# Mutating a minibinder against response regulator MprA

The target is response regulator MprA from Pirellulaceae.

Target sequence: MTPRLLISDDDQALRQSLAEAMERIGFEVILAADGQEAFEVLAVTPVHLALVDVHMPRLSGLQLIERLRESQLQLPCILMSAALDESIRHEAAAMRVFRIIGKPFRLAEIAKTVQLGLAEHYGWAG

Starting binder sequence: SSEALREVERKLKRLKQKFQELVRARKNGGKSSLVEEVRELMEELKKMMRDAMFNGDLSRKERKYLQKMAVKLIRGMREFLQ

All structures and binding outcomes here are computer predictions, not measurements.

## 1. V38A and R50N

With V38A and R50N in the binder's second helix, predicted affinity fell sharply. The starting design remained the template, meaning the best design so far, on which the next mutant was built.

Binder position 38 had no lasting contact with the target as either valine or alanine, and position 50 only grazed target P46 before and after. The contacts do not explain the loss. A smaller side chain at 38 might have loosened the binder's own fold, and asparagine suits a helix less well than arginine, but neither mutation was tested alone.

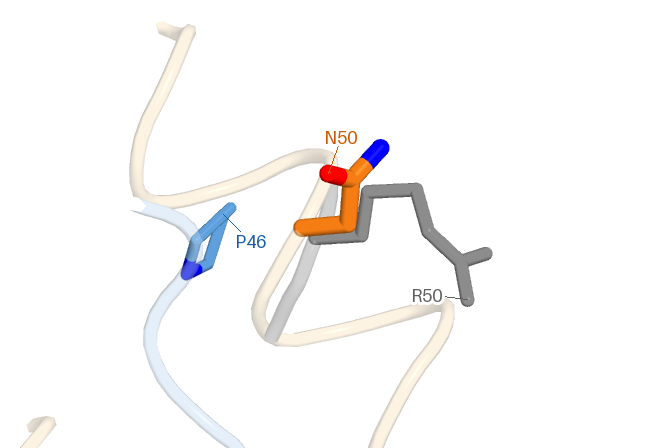
Binder R50N near target P46, with the old side chain in gray, the new one in orange and the target's residues in blue. Throughout, dashed lines are the polar contacts of just the one model drawn; only those that persist from model to model count as bonds in the text.

## 2. A70L and R75E

The mutant carrying A70L and R75E, both in the third helix, ranked far lower and was dropped.

In the template, binder A70 lay against target V44, while binder R75 formed a salt bridge with target E40. The mutant could not be placed reliably on the target, so its contacts are unknown. Leucine may have been too bulky for the space beside V44, and glutamate would have replaced an attraction to E40 with a repulsion. Either could have caused the fall.

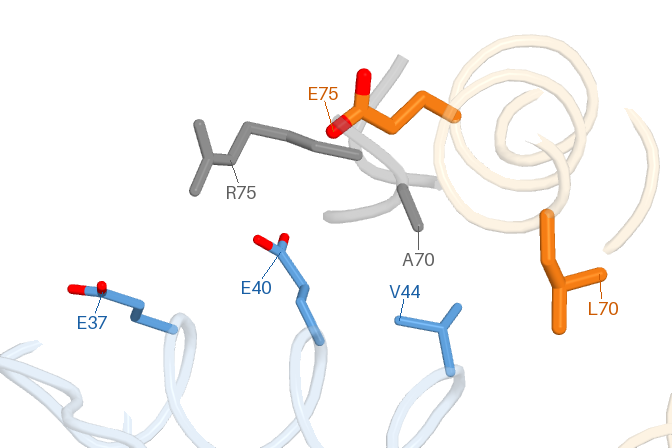
Binder R75E and A70L, with target E37, E40 and V44.

## 3. R63D

R63D, in the third helix, lowered predicted affinity steeply, and the template was retained.

Binder R63 had made a salt bridge with E28 on a target strand, while also lying near the positively charged target R4. Aspartate might seem a good partner for R4, yet no dependable binding mode emerged. This suggests that the arginine's pairing with E28 was worth more than any repulsion from R4 cost.

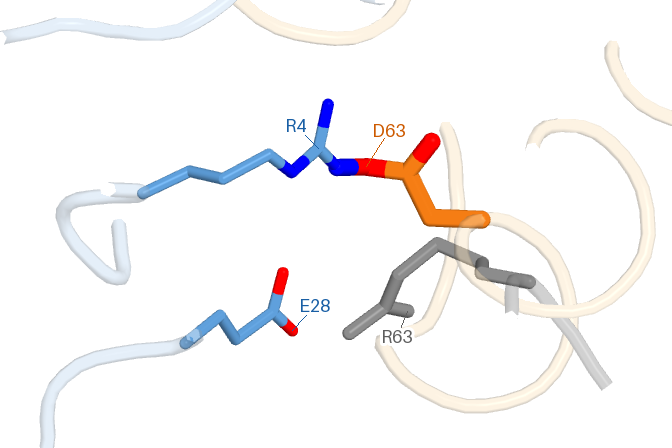
Binder R63D, with target R4 and E28.

## 4. R63Y and A70L

Combining R63Y with A70L gave a much lower rank, so neither was kept.

The position of this mutant on the target was uncertain. Tyrosine could not reproduce the ionic pairing of binder R63 with target E28, and leucine again put bulk where binder A70 had met target V44. Since a mutation at 63 alone had already caused a large fall, this result said little about A70L itself.

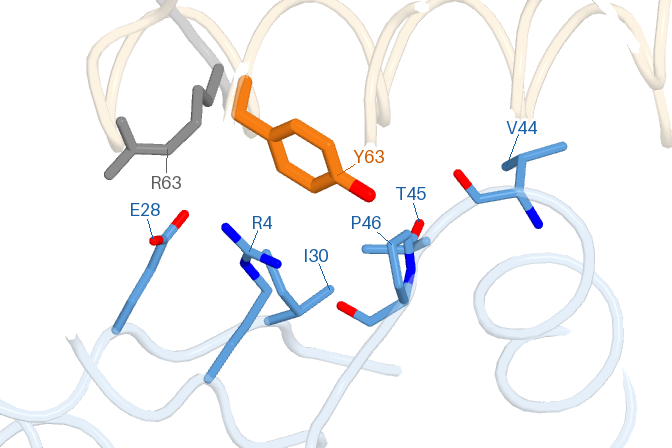
Binder R63Y, with the mutant overlaid on the earlier design's pose, near target R4, E28, I30 and V44.

## 5. E40Q

Predicted affinity held about level after E40Q in the binder's second helix, and the mutation was not adopted.

Binder E40, a different residue from target E40, made no persistent contact with the target, and neither did glutamine. Removing a charge away from the interface, while keeping the side chain's size, appeared to matter little.

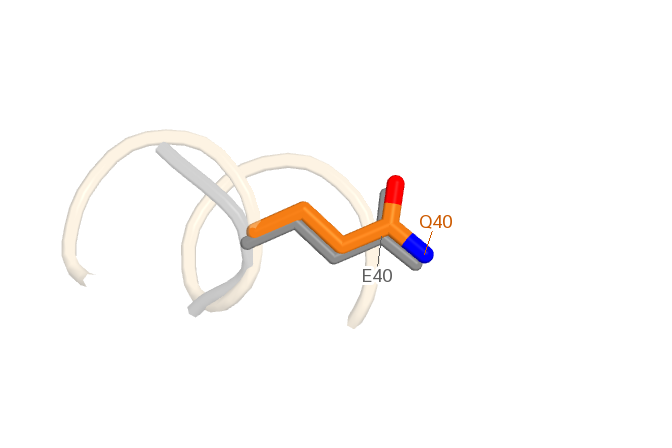
Binder E40Q, with no target residue near enough to be drawn.

## 6. Q67V

Q67V, in the third helix, raised predicted affinity, and this mutant became the template.

Binder Q67 had rested against T45 in a target loop. Valine instead met I30 on a target strand, pairing two branched, nonpolar side chains. Contacts also appeared elsewhere: binder M53 reached target T45, binder R60 hydrogen-bonded to the backbone of target F27, and binder K64 formed a salt bridge with target E23. The compact valine probably helped both by covering hydrophobic surface and by letting its neighbors settle against the target.

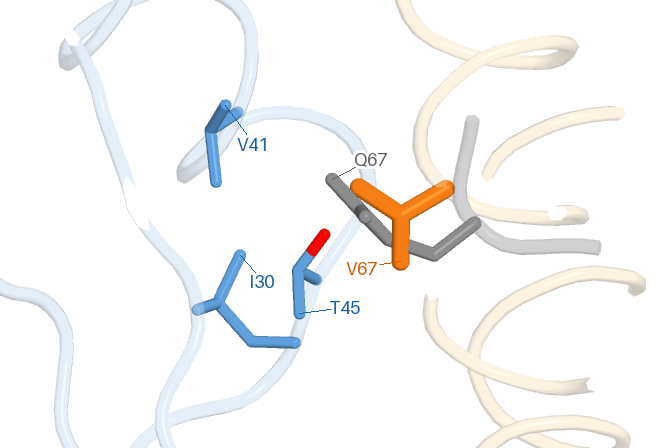
Binder Q67V, with target I30, V41 and T45.

## 7. R63H

On the new template, R63H ranked far lower and was discarded.

The template still had the salt bridge from binder R63 to target E28, whereas the mutant had no trustworthy docked arrangement. Histidine is shorter than arginine and mostly uncharged at neutral pH. Along with the aspartate result, this pointed to a need for arginine's reach and charge.

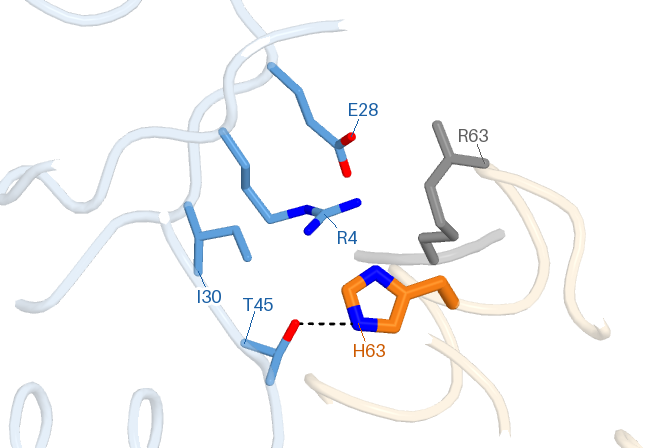
Binder R63H, with target R4, E28, I30 and T45.

## 8. V67Y and R78S

Predicted affinity dropped heavily with V67Y and R78S, leaving the template in place.

Binder V67 had fitted against target I30, and binder R78, late in the third helix, had lain against target F39. The mutant's contacts could not be established. Tyrosine may have crowded a site that suited valine, and serine was probably too short to cover F39, but the two effects cannot be separated.

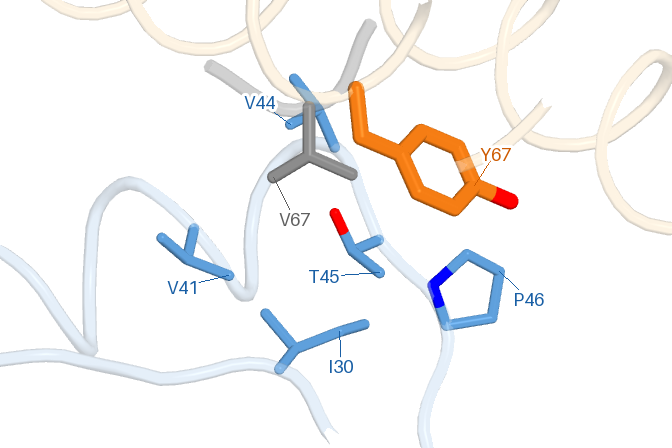
Binder V67Y, with target I30, V41, V44, T45 and P46.

## 9. K46N and R63M

The pair K46N and R63M ranked well below the template and was not carried forward.

Binder K46, in the second helix, had only brushed target A43 in this template, while binder R63 paired with target E28. No convincing complex was predicted for the mutant. Methionine has much of arginine's length but no charge, so the fall was consistent with loss of the salt bridge, although K46N may also have contributed.

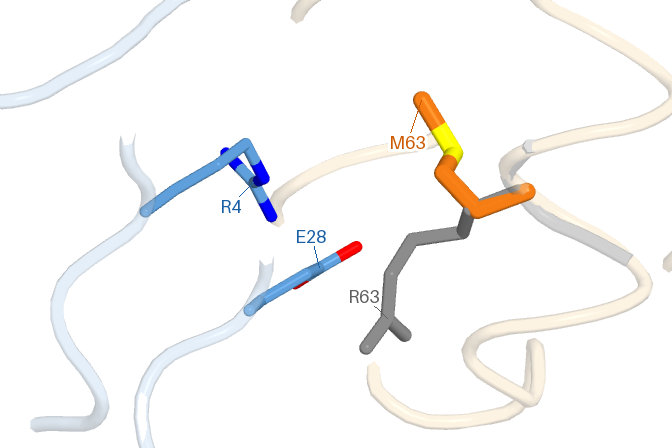
Binder R63M, with the mutant overlaid on the earlier design's pose, beside target R4 and E28.

## 10. R63D and I74A

R63D together with I74A brought a large fall in predicted affinity, and the template stood.

Here too the binder's placement was unresolved. Besides giving up its partner for target E28, the binder lost most of I74, a third-helix side chain that had covered part of target V44. R63D had been damaging by itself, so the cost of I74A remained unknown.

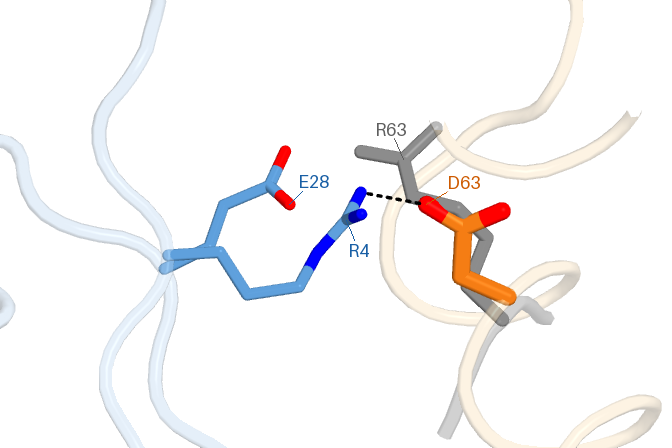
Binder R63D, with target R4 and E28.

## 11. K11R and R78M

With K11R and R78M, predicted affinity rose, and both mutations passed into the template alongside Q67V.

Binder position 11, in the first helix, stayed out of regular contact with the target. At binder position 78, methionine lay against target F39 as arginine had. A flexible, nonpolar side chain is a natural partner for an aromatic ring and avoids holding a charge against it. That makes R78M a plausible source of the gain, though it was never tested without K11R.

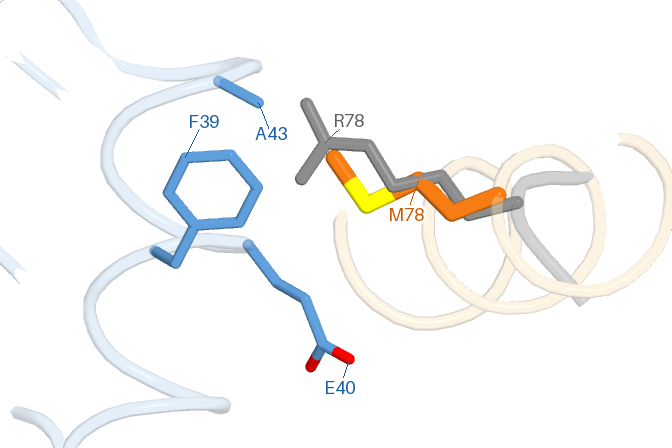
Binder R78M, with target F39, E40 and A43.

## 12. R60E

The R60E mutant, altered early in the third helix, ranked lower and was set aside.

In this template, binder R60 hydrogen-bonded to the backbone of target G26 and F27 and leaned on target E28. Glutamate still touched E28, but it could not donate those hydrogen bonds, and it brought negative charge close to target E23 and E28. Both changes probably counted against it.

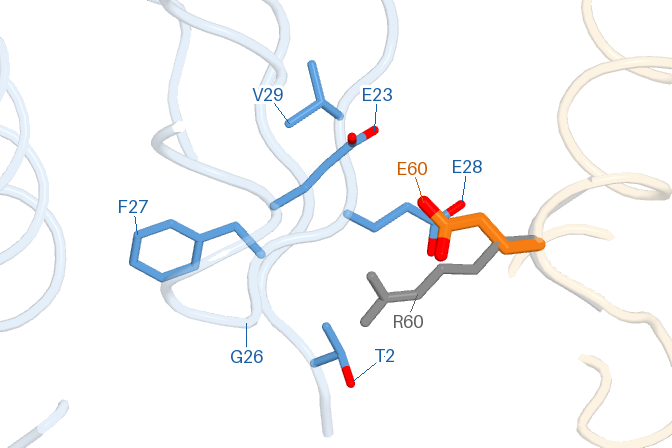
Binder R60E, with target E23, G26, F27 and E28 among the residues drawn.

## 13. F54N

F54N, in the second helix, left predicted affinity essentially unchanged, and the template kept its phenylalanine.

Binder F54 had sat against target P46, whereas asparagine made only a glancing contact with target R4. Losing the aromatic ring cost little, which suggests that this contact was peripheral. A residue can touch the target without contributing much.

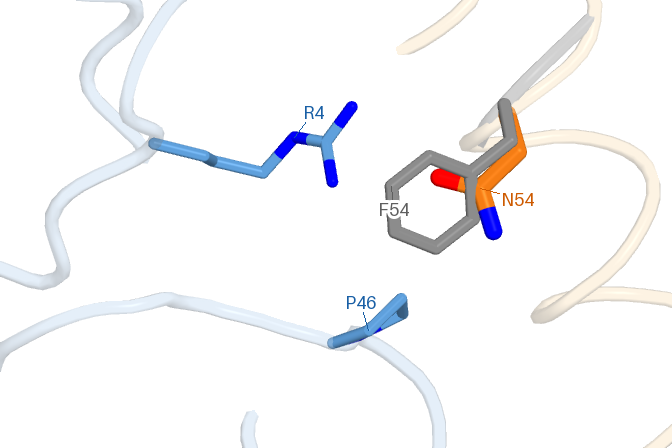
Binder F54N, with target R4 and P46.

## 14. M49F and R63K

M49F with R63K ranked far below the template, and both were rejected.

Binder M49, in the second helix, had contacted target V44. Phenylalanine spread across target I30, V41, V44 and T45, but the binder shifted on the target. Lysine at 63 kept the positive charge yet made no sustained contact, so the salt bridge to target E28 disappeared.

Binder K46 moved from target A43 to V44. Binder M53 gained target I30 but lost target R4, including a backbone hydrogen bond, while binder F54 came against R4. Either the bulky ring or the loss of arginine could have driven the shift, and the wider hydrophobic contact did not make up for what was lost.

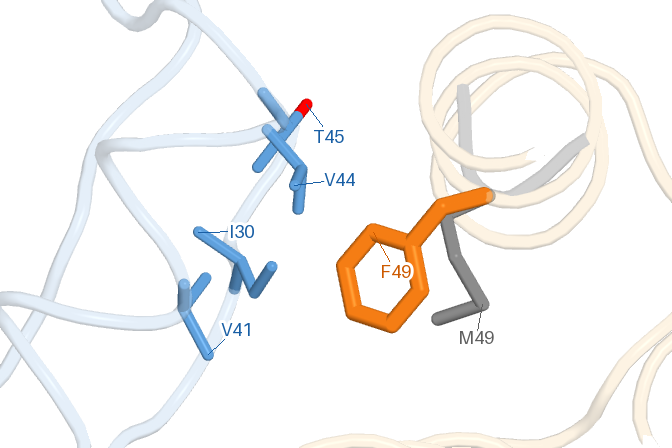
Binder M49F, with the old binder overlaid on the new pose, beside target I30, V41, V44 and T45.

## 15. K46D

Predicted affinity fell a long way with K46D, so lysine stayed.

Binder K46 had lain against A43 on a target helix, and the shorter aspartate hardly reached it. Binder R50 gained contact with target P46 and binder V67 with target T45, but binder R60 lost its hydrogen bonds to the backbone of target G26 and F27. Lysine's long hydrocarbon stem may have helped seat the binder, and a new negative charge may have been unwelcome near this acidic target helix.

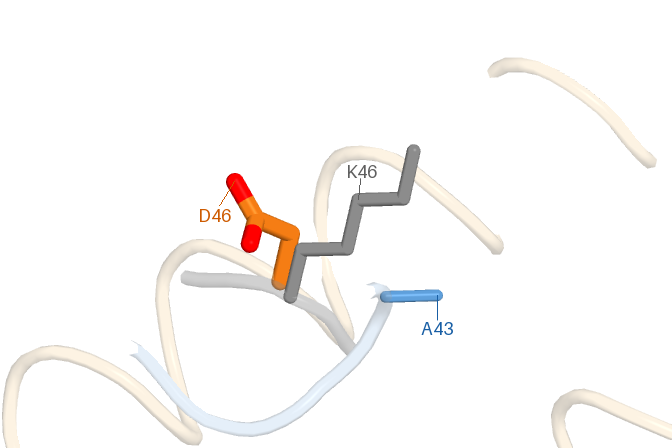
Binder K46D, with target A43.

## 16. K46S and K64N

A much lower rank followed K46S and K64N, and the template was unchanged.

Serine at binder position 46 exchanged lysine's packing against target A43 for a hydrogen bond to that residue's backbone. Binder K64 had formed a salt bridge with target E23, whereas asparagine only skimmed target E28, V29 and I30. Binder R60 also lost its hydrogen bond to target F27. The new bond from serine apparently did not offset these losses, though either mutation could have been responsible.

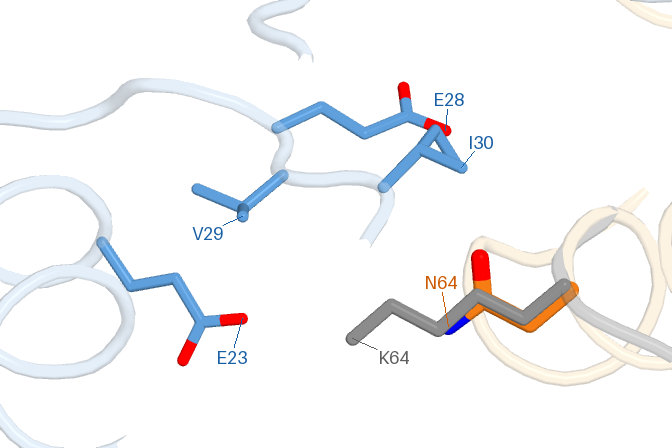
Binder K64N, with target E23, E28, V29 and I30.

## 17. V71R and R75K

V71R and R75K, both in the third helix, reduced predicted affinity and were not kept.

Binder V71 had touched target E40 and V41. Arginine preserved those contacts, reached target E37 and formed a salt bridge with target E40. Lysine at binder position 75 still touched that glutamate, but it lacked the salt bridge R75 had made and sat near the positive target R58. Elsewhere, binder V67 gained target T45 and binder K46 lost target A43. The salt bridge had merely moved, and the price may have been repulsion from R58 or a charged residue beside nonpolar V41.

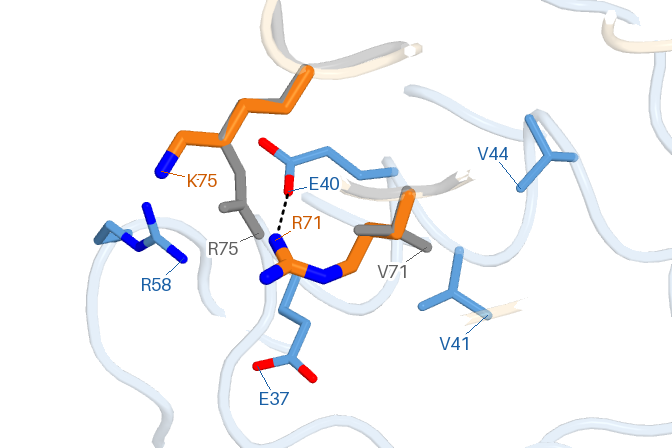
Binder V71R and R75K, with target E37, E40, V41, V44 and R58.

## The final design and what the target favors

The best design overall was mutant 11, carrying K11R, Q67V and R78M. It ranked far higher than the starting design, and its interface was predicted with confidence.

Final binder sequence: SSEALREVERRLKRLKQKFQELVRARKNGGKSSLVEEVRELMEELKKMMRDAMFNGDLSRKERKYLVKMAVKLIRGMMEFLQ

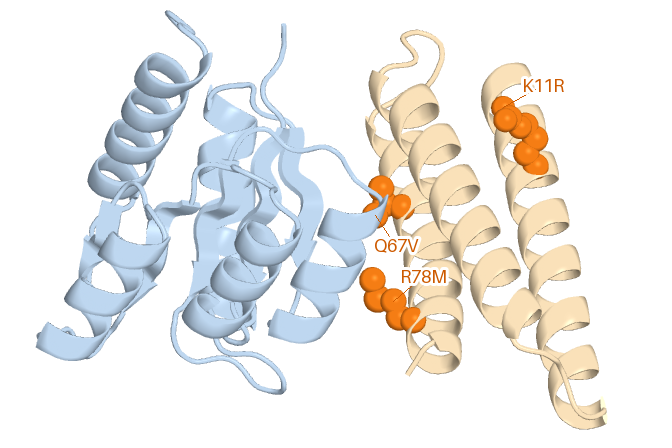
The whole final complex, with the target in pale blue, the binder in pale orange and the side chains that differ from the start as orange spheres.

The predictions favor a nonpolar center supplied by the binder's second and third helices. Binder L45, M49, A70 and I74 gathered around target V44, although their individual contributions were not isolated. A compact hydrophobic residue at binder 67 suited target I30, while V71 met target V41 and M78 met target F39. Binder M53 lay against target R4, T45 and P46 and made a backbone hydrogen bond with R4.

Around that center, the predictions favor long, positively charged binder side chains. The clearest case was R63 opposite target E28, since every mutant that replaced it ranked far lower. Single mutations also supported R60, which bonded to the backbone of target G26 and F27, and K46 beside target A43. Binder K64 and R75 paired with target E23 and E40 respectively, but were only changed together with other residues.

The predictions argue against acidic residues at binder 46, 60 and 63. They also suggest caution with added bulk at 49, 67 and 70, and with lysine in place of an arginine that forms a salt bridge, though that evidence came from double mutants. Binder positions 40 and 54 accepted polar amides with little effect, and appear to offer more freedom.